Student: The target is a sulfurtransferase from Pseudomonadota, or possibly one domain of it: MALEVNGKIIETDEEGFLVNLDDWNEDVPAAMAALDGFELKDDHEGLIDFFREYFEEHQTHPTMHQLCKEIGGCIGETHQNHKALGKHLYKIFNCAQCDPVAELCKLSGLPKPLPDGQ

The binder is a nanobody that starts as: EVQLVESGGGLVKPGGSLRLSCAASGFTTRPFIMAWFRQAPGKEREFVSAIIGRRRTNYADSVKGRFTISRDNAKNSLYLQMNSLRAEDTAVYYCAAPFGIGDYSEPGSYDVWGQGTLVTVSS

The two are predicted to dock like this:
Amino acid sequence: MALEVNGKIIETDEEGFLVNLDDWNEDVPAAMAALDGFELKDDHEGLIDFFREYFEEHQTHPTMHQLCKEIGGCIGETHQNHKALGKHLYKIFNCAQCDPVAELCKLSGLPKPLPDGQ
Amino acid sequence: EVQLVESGGGLVKPGGSLRLSCAASGFTTRPFIMAWFRQAPGKEREFVSAIIGRRRTNYADSVKGRFTISRDNAKNSLYLQMNSLRAEDTAVYYCAAPFGIGDYSEPGSYDVWGQGTLVTVSS
Repeated sequence: MALEVNGKIIETDEEGFLVNLDDWNEDVPAAMAALDGFELKDDHEGLIDFFREYFEEHQTHPTMHQLCKEIGGCIGETHQNHKALGKHLYKIFNCAQCDPVAELCKLSGLPKPLPDGQ
Repeated sequence: EVQLVESGGGLVKPGGSLRLSCAASGFTTRPFIMAWFRQAPGKEREFVSAIIGRRRTNYADSVKGRFTISRDNAKNSLYLQMNSLRAEDTAVYYCAAPFGIGDYSEPGSYDVWGQGTLVTVSS
């Protein structure tokens, strides 16, 4: 499949992951969001920064637990934080059944995450 | 209990500078988003600036280029450096943070607010 970024055609797989990870640039996430029918906002970009920095340091993507910790409200927060966090994650990706970690790997130009149990 | 406490407001002449501080306490995990809002007398509270995640910043058009938001994660503090101040910058300035993520420019997305600090820009 293909993604157009600044007049350049970038190849993606059927799920929207980059075929060549070196094709990623700062304009790629906005083009991906447009194809998925949502507007990329600074909230998404903040999480993309986290995923790309994490991958550079650890050579793997963050887990869901580590994502929750970065956002706040999964550990050591008030009881109100737990309810709000789940809603925010699914709201910002505009999907009820997506995997937020997988969506962020895609937007961040990282490898497709392996299913648990591998 | 989580709290935000602003300081650094005062009286300053046009063209002058101020640095606002916001001390956060009671958070066990740093807020992902922190922001400054302001409210002039008789007006609605308006967005000034936000820092999102580790390094993303956003500014209202009216302050872009003059104000700089930053934070010190070790001290759990948020700052607003305000330069080239104008009379229209006169307002009570508020520090805010949501639990989690939300629309950073909307006041309704924020769960914790400070008491505010008054900035007066006058000749």

Where is the site?

Tutor: It is mostly helical, mixing acidic target residues such as D42, D43 and E70 with hydrophobic ones such as L47 and I71. Numbering runs sequentially along each chain, with no antibody scheme. All structures and outcomes here are computer predictions, not measurements.

Student: Round one is S109N, in the binder's CDR3 loop. The starting design cannot be placed reliably on the target, so the contacts of S109 are unknown. Does the mutation raise predicted binding?

Tutor: It does, and this becomes the current lead. N109 makes no consistent contact with the target, so the contacts don't explain the gain.

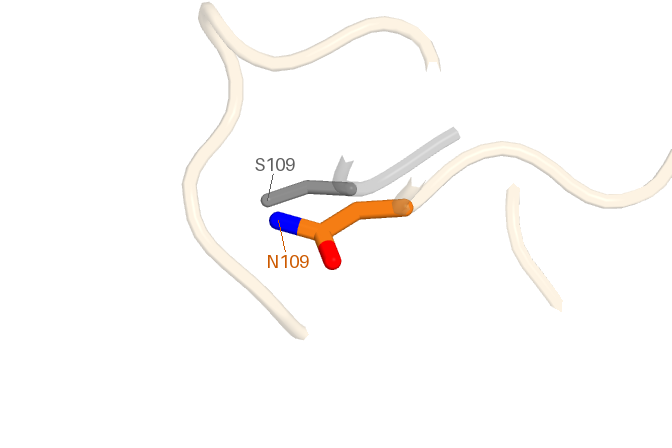
S109N, with no target residue near enough to draw; close-ups show old side chains in gray, new ones in orange and target residues in blue. These views use one predicted model apiece and draw its polar contacts as dashes; the discussion ignores those that don't recur across predictions.

Student: In CDR1, F32 rests against the target's G46, L47, E70 and I71. Does F32W improve recognition?

Tutor: Yes, predicted recognition improves, and the mutation is kept. W32 retains those contacts and adds a hydrogen bond to target D43, while the binder's I101 also settles against D43. Tryptophan probably suits this spot because it covers the hydrophobic patch and offers the neighboring carboxylate a ring NH, which phenylalanine lacks.

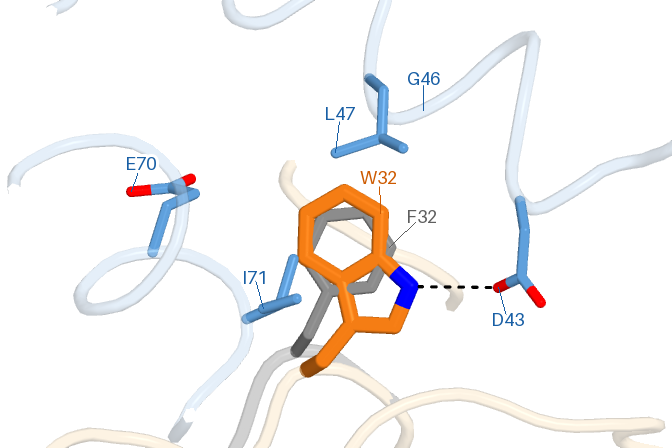
F32W, with target residues D43, G46, L47, E70 and I71.

Student: E106, in CDR3, has no lasting contact with the target. With E106Y, would the complex be more or less stable?

Tutor: Less stable, by prediction, so E106 stays. The tyrosine finds no partner on the target either, leaving the loss unexplained.

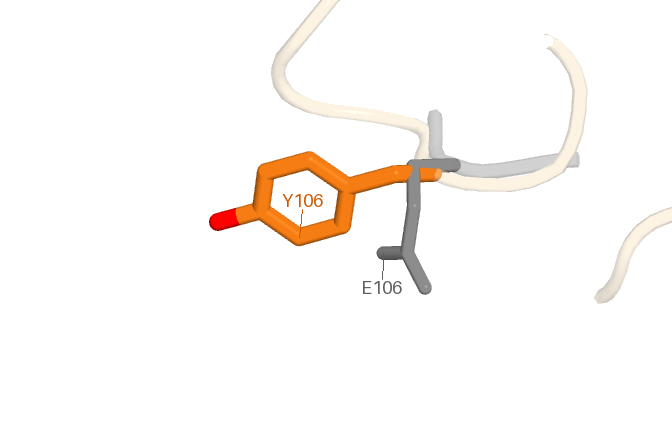
E106Y, with no target residue close enough to show.

Student: G102, also in CDR3, hydrogen bonds through its backbone to target D43. Does G102K make this a weaker binder?

Tutor: Yes, it is predicted to be much weaker and is dropped. No reliable bound arrangement emerges. Lysine beside an aspartate might look attractive, but the loop may need glycine's small size or unusual backbone angles to approach D43.

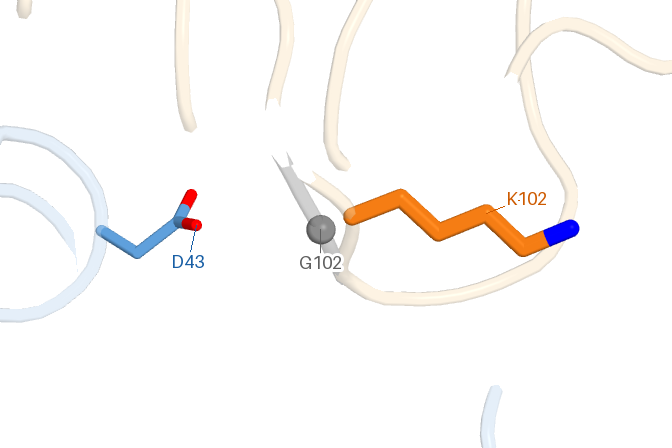
G102K, with target residue D43.

Student: R30, in CDR1, forms a salt bridge with target E70. Should R30N bind worse than the current lead?

Tutor: No, it is expected to bind about the same, and the current lead stands. N30 only grazes E70, which suggests that the salt bridge adds little. Charge pairs often barely repay the cost of shedding water.

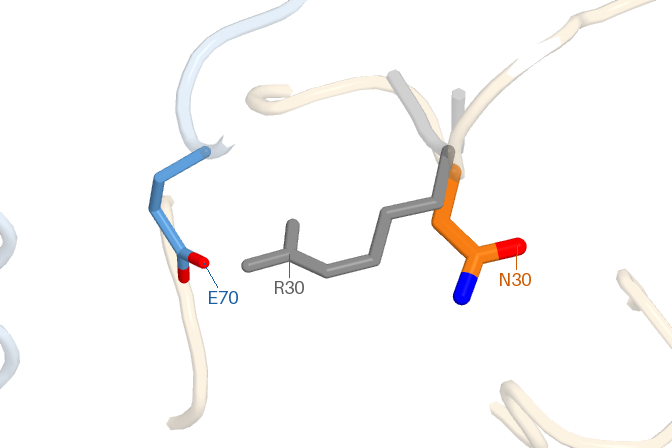
R30N, with target residue E70.

Student: F99, in CDR3, just brushes target L85. What would you expect F99H to do to binding strength?

Tutor: Probably weaken it, according to the prediction, so it is set aside. The binder shifts on the target, and H99 lightly meets target T78. A smaller, more polar ring may support the earlier arrangement less well.

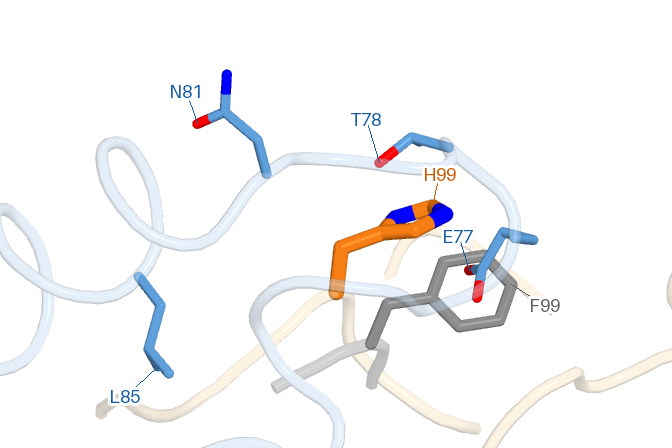
F99H, with target residues E77, T78, N81 and L85.

Student: Y110, in CDR3, makes no persistent contact with the target. Does Y110W raise binding?

Tutor: It doesn't; it lowers predicted binding sharply, and Y110 stays. The variant has no dependable placement, so contacts offer no explanation. One possibility is that Y110 supports the loop's shape and a larger ring disturbs it.

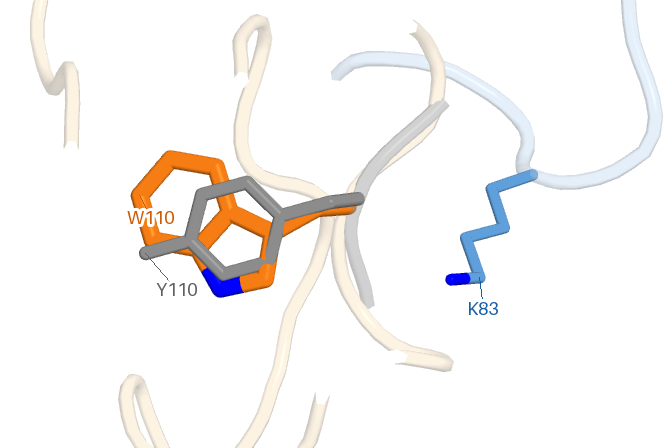
Y110W, laid onto the earlier design's pose, with target residue K83.

Student: Back to F99 and its light touch on target L85. Does F99R confer better recognition?

Tutor: No, modelled recognition worsens, so it is not kept. The binder moves, with R99 skimming the target from I71 to I75. Arginine finds no salt bridge there, so it may give up an aromatic ring for little return.

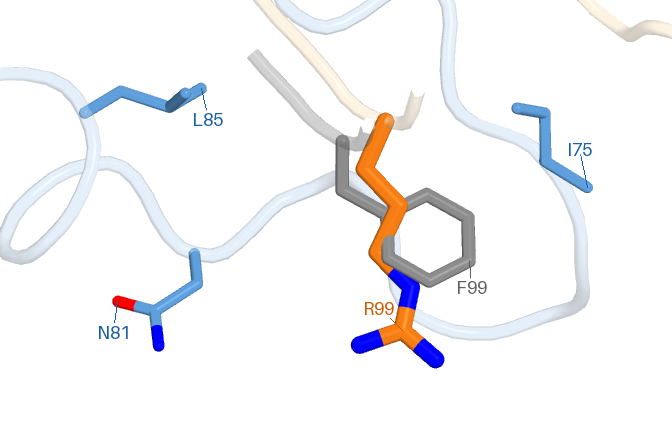
F99R, with target residues I75, N81 and L85.

Student: If F99L replaced that same ring beside target L85, would the complex be more or less stable?

Tutor: It is computed to be less stable, and F99 remains. L99 makes only glancing contact with target I75, and the binder's I101 loses its packing against target D43. Hydrophobicity alone seems insufficient; all three replacements fit a preference for a large aromatic ring.

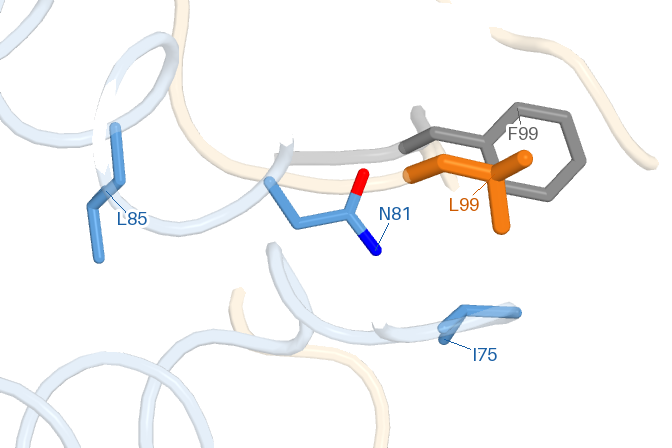
F99L, with target residues I75, N81 and L85.

Student: The next round combines T29S, F99Y and E106Y. T29, in CDR1, grazes the target's K69 and G72, F99 brushes L85, and E106 has no regular partner. Is this a weaker binder?

Tutor: Yes, weaker in the prediction, and the set is discarded. It cannot be placed with confidence. E106Y is unfavorable alone and may contribute, but this round doesn't separate the three.

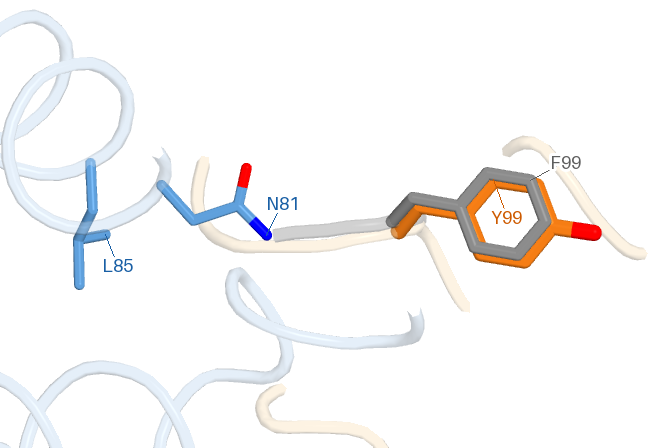
F99Y, with target residues N81 and L85.

Student: Now take T29S, W32F and P98T. T29 lightly touches target K69 and G72, W32 bonds to D43 and covers the patch around L47 and I71, and P98, in CDR3, has no stable contact. Should this bind worse than the current lead?

Tutor: Yes, it is predicted to bind far worse, and none is carried forward. There is no trustworthy pose to inspect. Losing tryptophan's hydrogen bond and proline's rigidity could both matter, but the blame can't be apportioned.

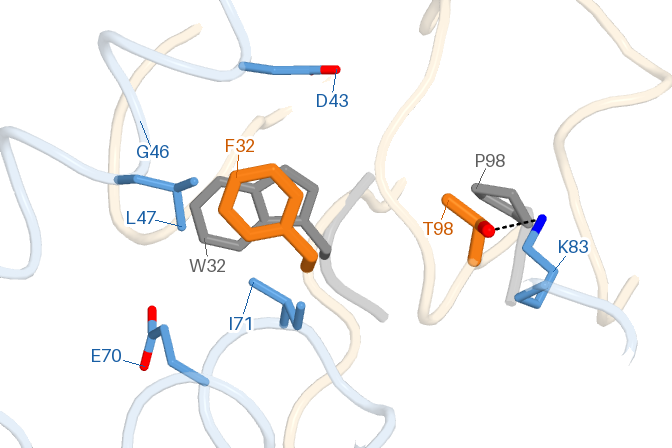
W32F and P98T, with target residues D43, G46, L47, E70, I71 and K83.

Student: What would you expect from T29S, P98F and F99Y together? Again, T29 skims target K69 and G72, P98 lacks a consistent partner, and F99 just reaches L85.

Tutor: Much stronger predicted binding, and all three enter the current lead. Y99 lies against target G72, while S29 and F98 make no lasting target contact. The binder's G100 gains a backbone-to-backbone hydrogen bond with target I71, and its R55 trades a salt bridge with target E53 for one with E26. CDR3 may be seating differently. The earlier set with T29S and F99Y has E106Y instead of P98F, so context evidently matters, but no single mutation can take the credit.

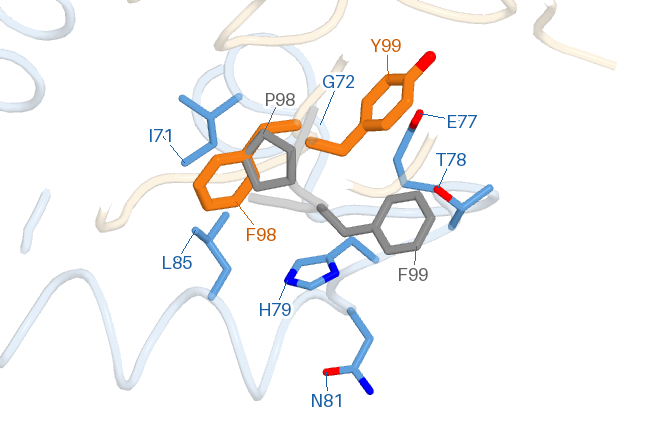
F99Y and P98F, with target residues including I71, G72, H79 and L85.

Student: I52, in CDR2, sits against the target's D42 and D43. Does I52Y raise binding?

Tutor: It doesn't; computed binding falls steeply, and I52 stays. Y52 packs against D42 and hydrogen bonds to it, but the binder loses the hydrogen bonds from W32 to target D43 and from N58 to target D42. R55 also swings from target E26 back to E53. The bulkier ring seems to buy one bond by disrupting a network.

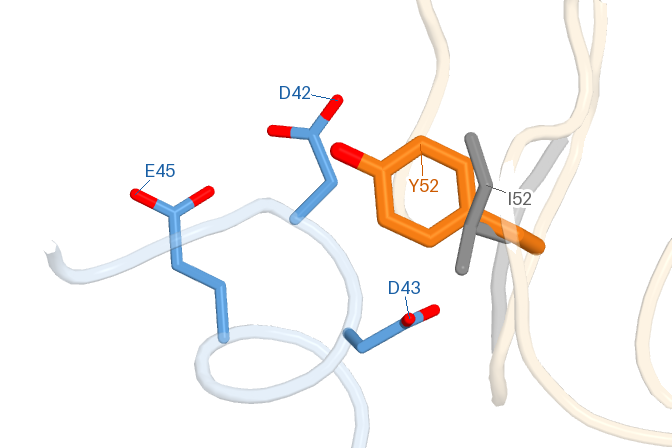
I52Y, with target residues D42, D43 and E45.

Student: Next come I33D, T57R and F98S. I33, in CDR1, grazes target D43, T57, in CDR2, grazes target D42, and F98 has no firm contact. Does recognition improve?

Tutor: No, predicted recognition is far worse, so the current lead is unchanged. The variant finds no convincing placement. D33 might be repelled by target D43, though either of the other mutations could also be responsible.

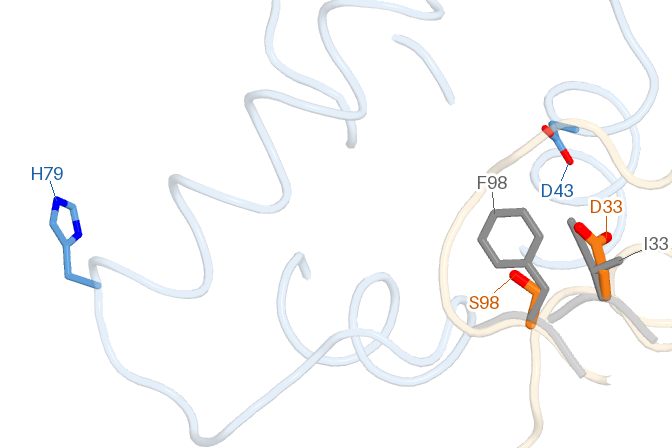
I33D and F98S, with target residues D43 and H79.

Student: In CDR2, R54 forms salt bridges with target E53 and E70, and R55 with E26 and D49, also packing against D49. G100 has its backbone bond to target I71. With R54Y, R55N and G100S, would the complex be more or less stable?

Tutor: Far less stable, as modelled, and the set is rejected. Y54 hardly reaches E53, N55 has no consistent contact, and S100 only brushes target I71 and L85. Losing the charge pairs along with the backbone bond probably explains the fall, though their shares are unknown.

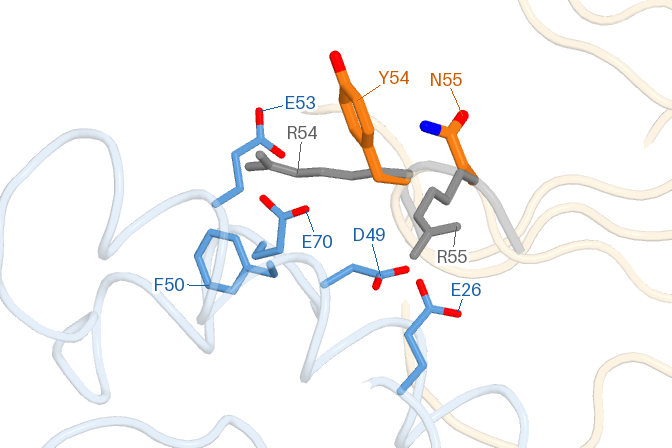
R54Y and R55N, with target residues E26, D49, F50, E53 and E70.

Student: W32 still bonds to target D43 and rests on G46, L47, E70 and I71. Does W32F alone make the current lead a weaker binder?

Tutor: Yes, it is predicted to be weaker, so W32 stays. F32 keeps the packing but lacks the hydrogen bond. The binder's R30 also loses its bridge to target E70, and I52 its packing against D43. This agrees with round two and suggests that tryptophan helps hold neighboring contacts in place.

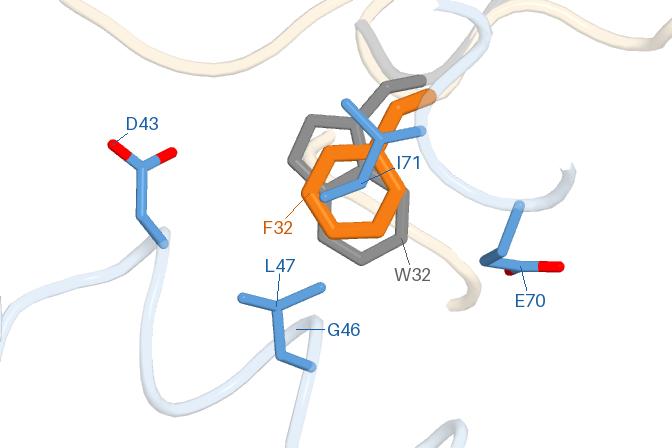
W32F, with target residues D43, G46, L47, E70 and I71.

Student: Which design is best overall?

Tutor: The one carrying T29S, F32W, P98F, F99Y and S109N: EVQLVESGGGLVKPGGSLRLSCAASGFTSRPWIMAWFRQAPGKEREFVSAIIGRRRTNYADSVKGRFTISRDNAKNSLYLQMNSLRAEDTAVYYCAAFYGIGDYSEPGNYDVWGQGTLVTVSS

Its predicted binding is far better than the starting design's, although the modelled interface is only moderately confident.

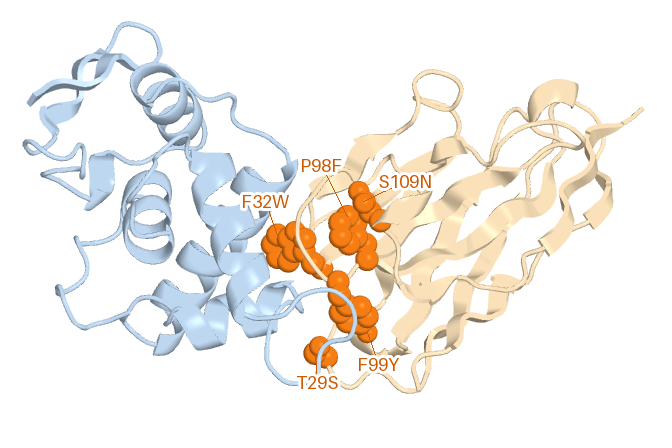
The final complex, with the target in pale blue, the binder in pale orange and side chains that differ from the start as orange spheres.

Student: So what does this target want from a binder?

Tutor: The predictions favor hydrophobic packing around target I71, with hydrogen bonds and positive charges for the acidic residues. At binder position 32, they prefer tryptophan, which both packs and bonds. In CDR2, R54, R55 and R56 together pair with the target's E26, E45, D49, E53 and E70, while the compact I52 fits against D42 and D43. The R30 salt bridge appears dispensable.

In CDR3, they favor a large aromatic at 99, best as Y99 alongside F98 and S29, and glycines at 100 and 102, whose backbones bond to the target. Between those glycines, I101 nestles against target D43, I71, H88, L89 and I92, while the binder's N58 and Y104 hydrogen bond to D42. These three, like R56, are never mutated, so their importance is inferred from contacts alone.

The predictions argue against tyrosine at 52, lysine at 102, and removing R54, R55 and G100 together. They also favor keeping E106 and Y110, even though neither consistently touches the target.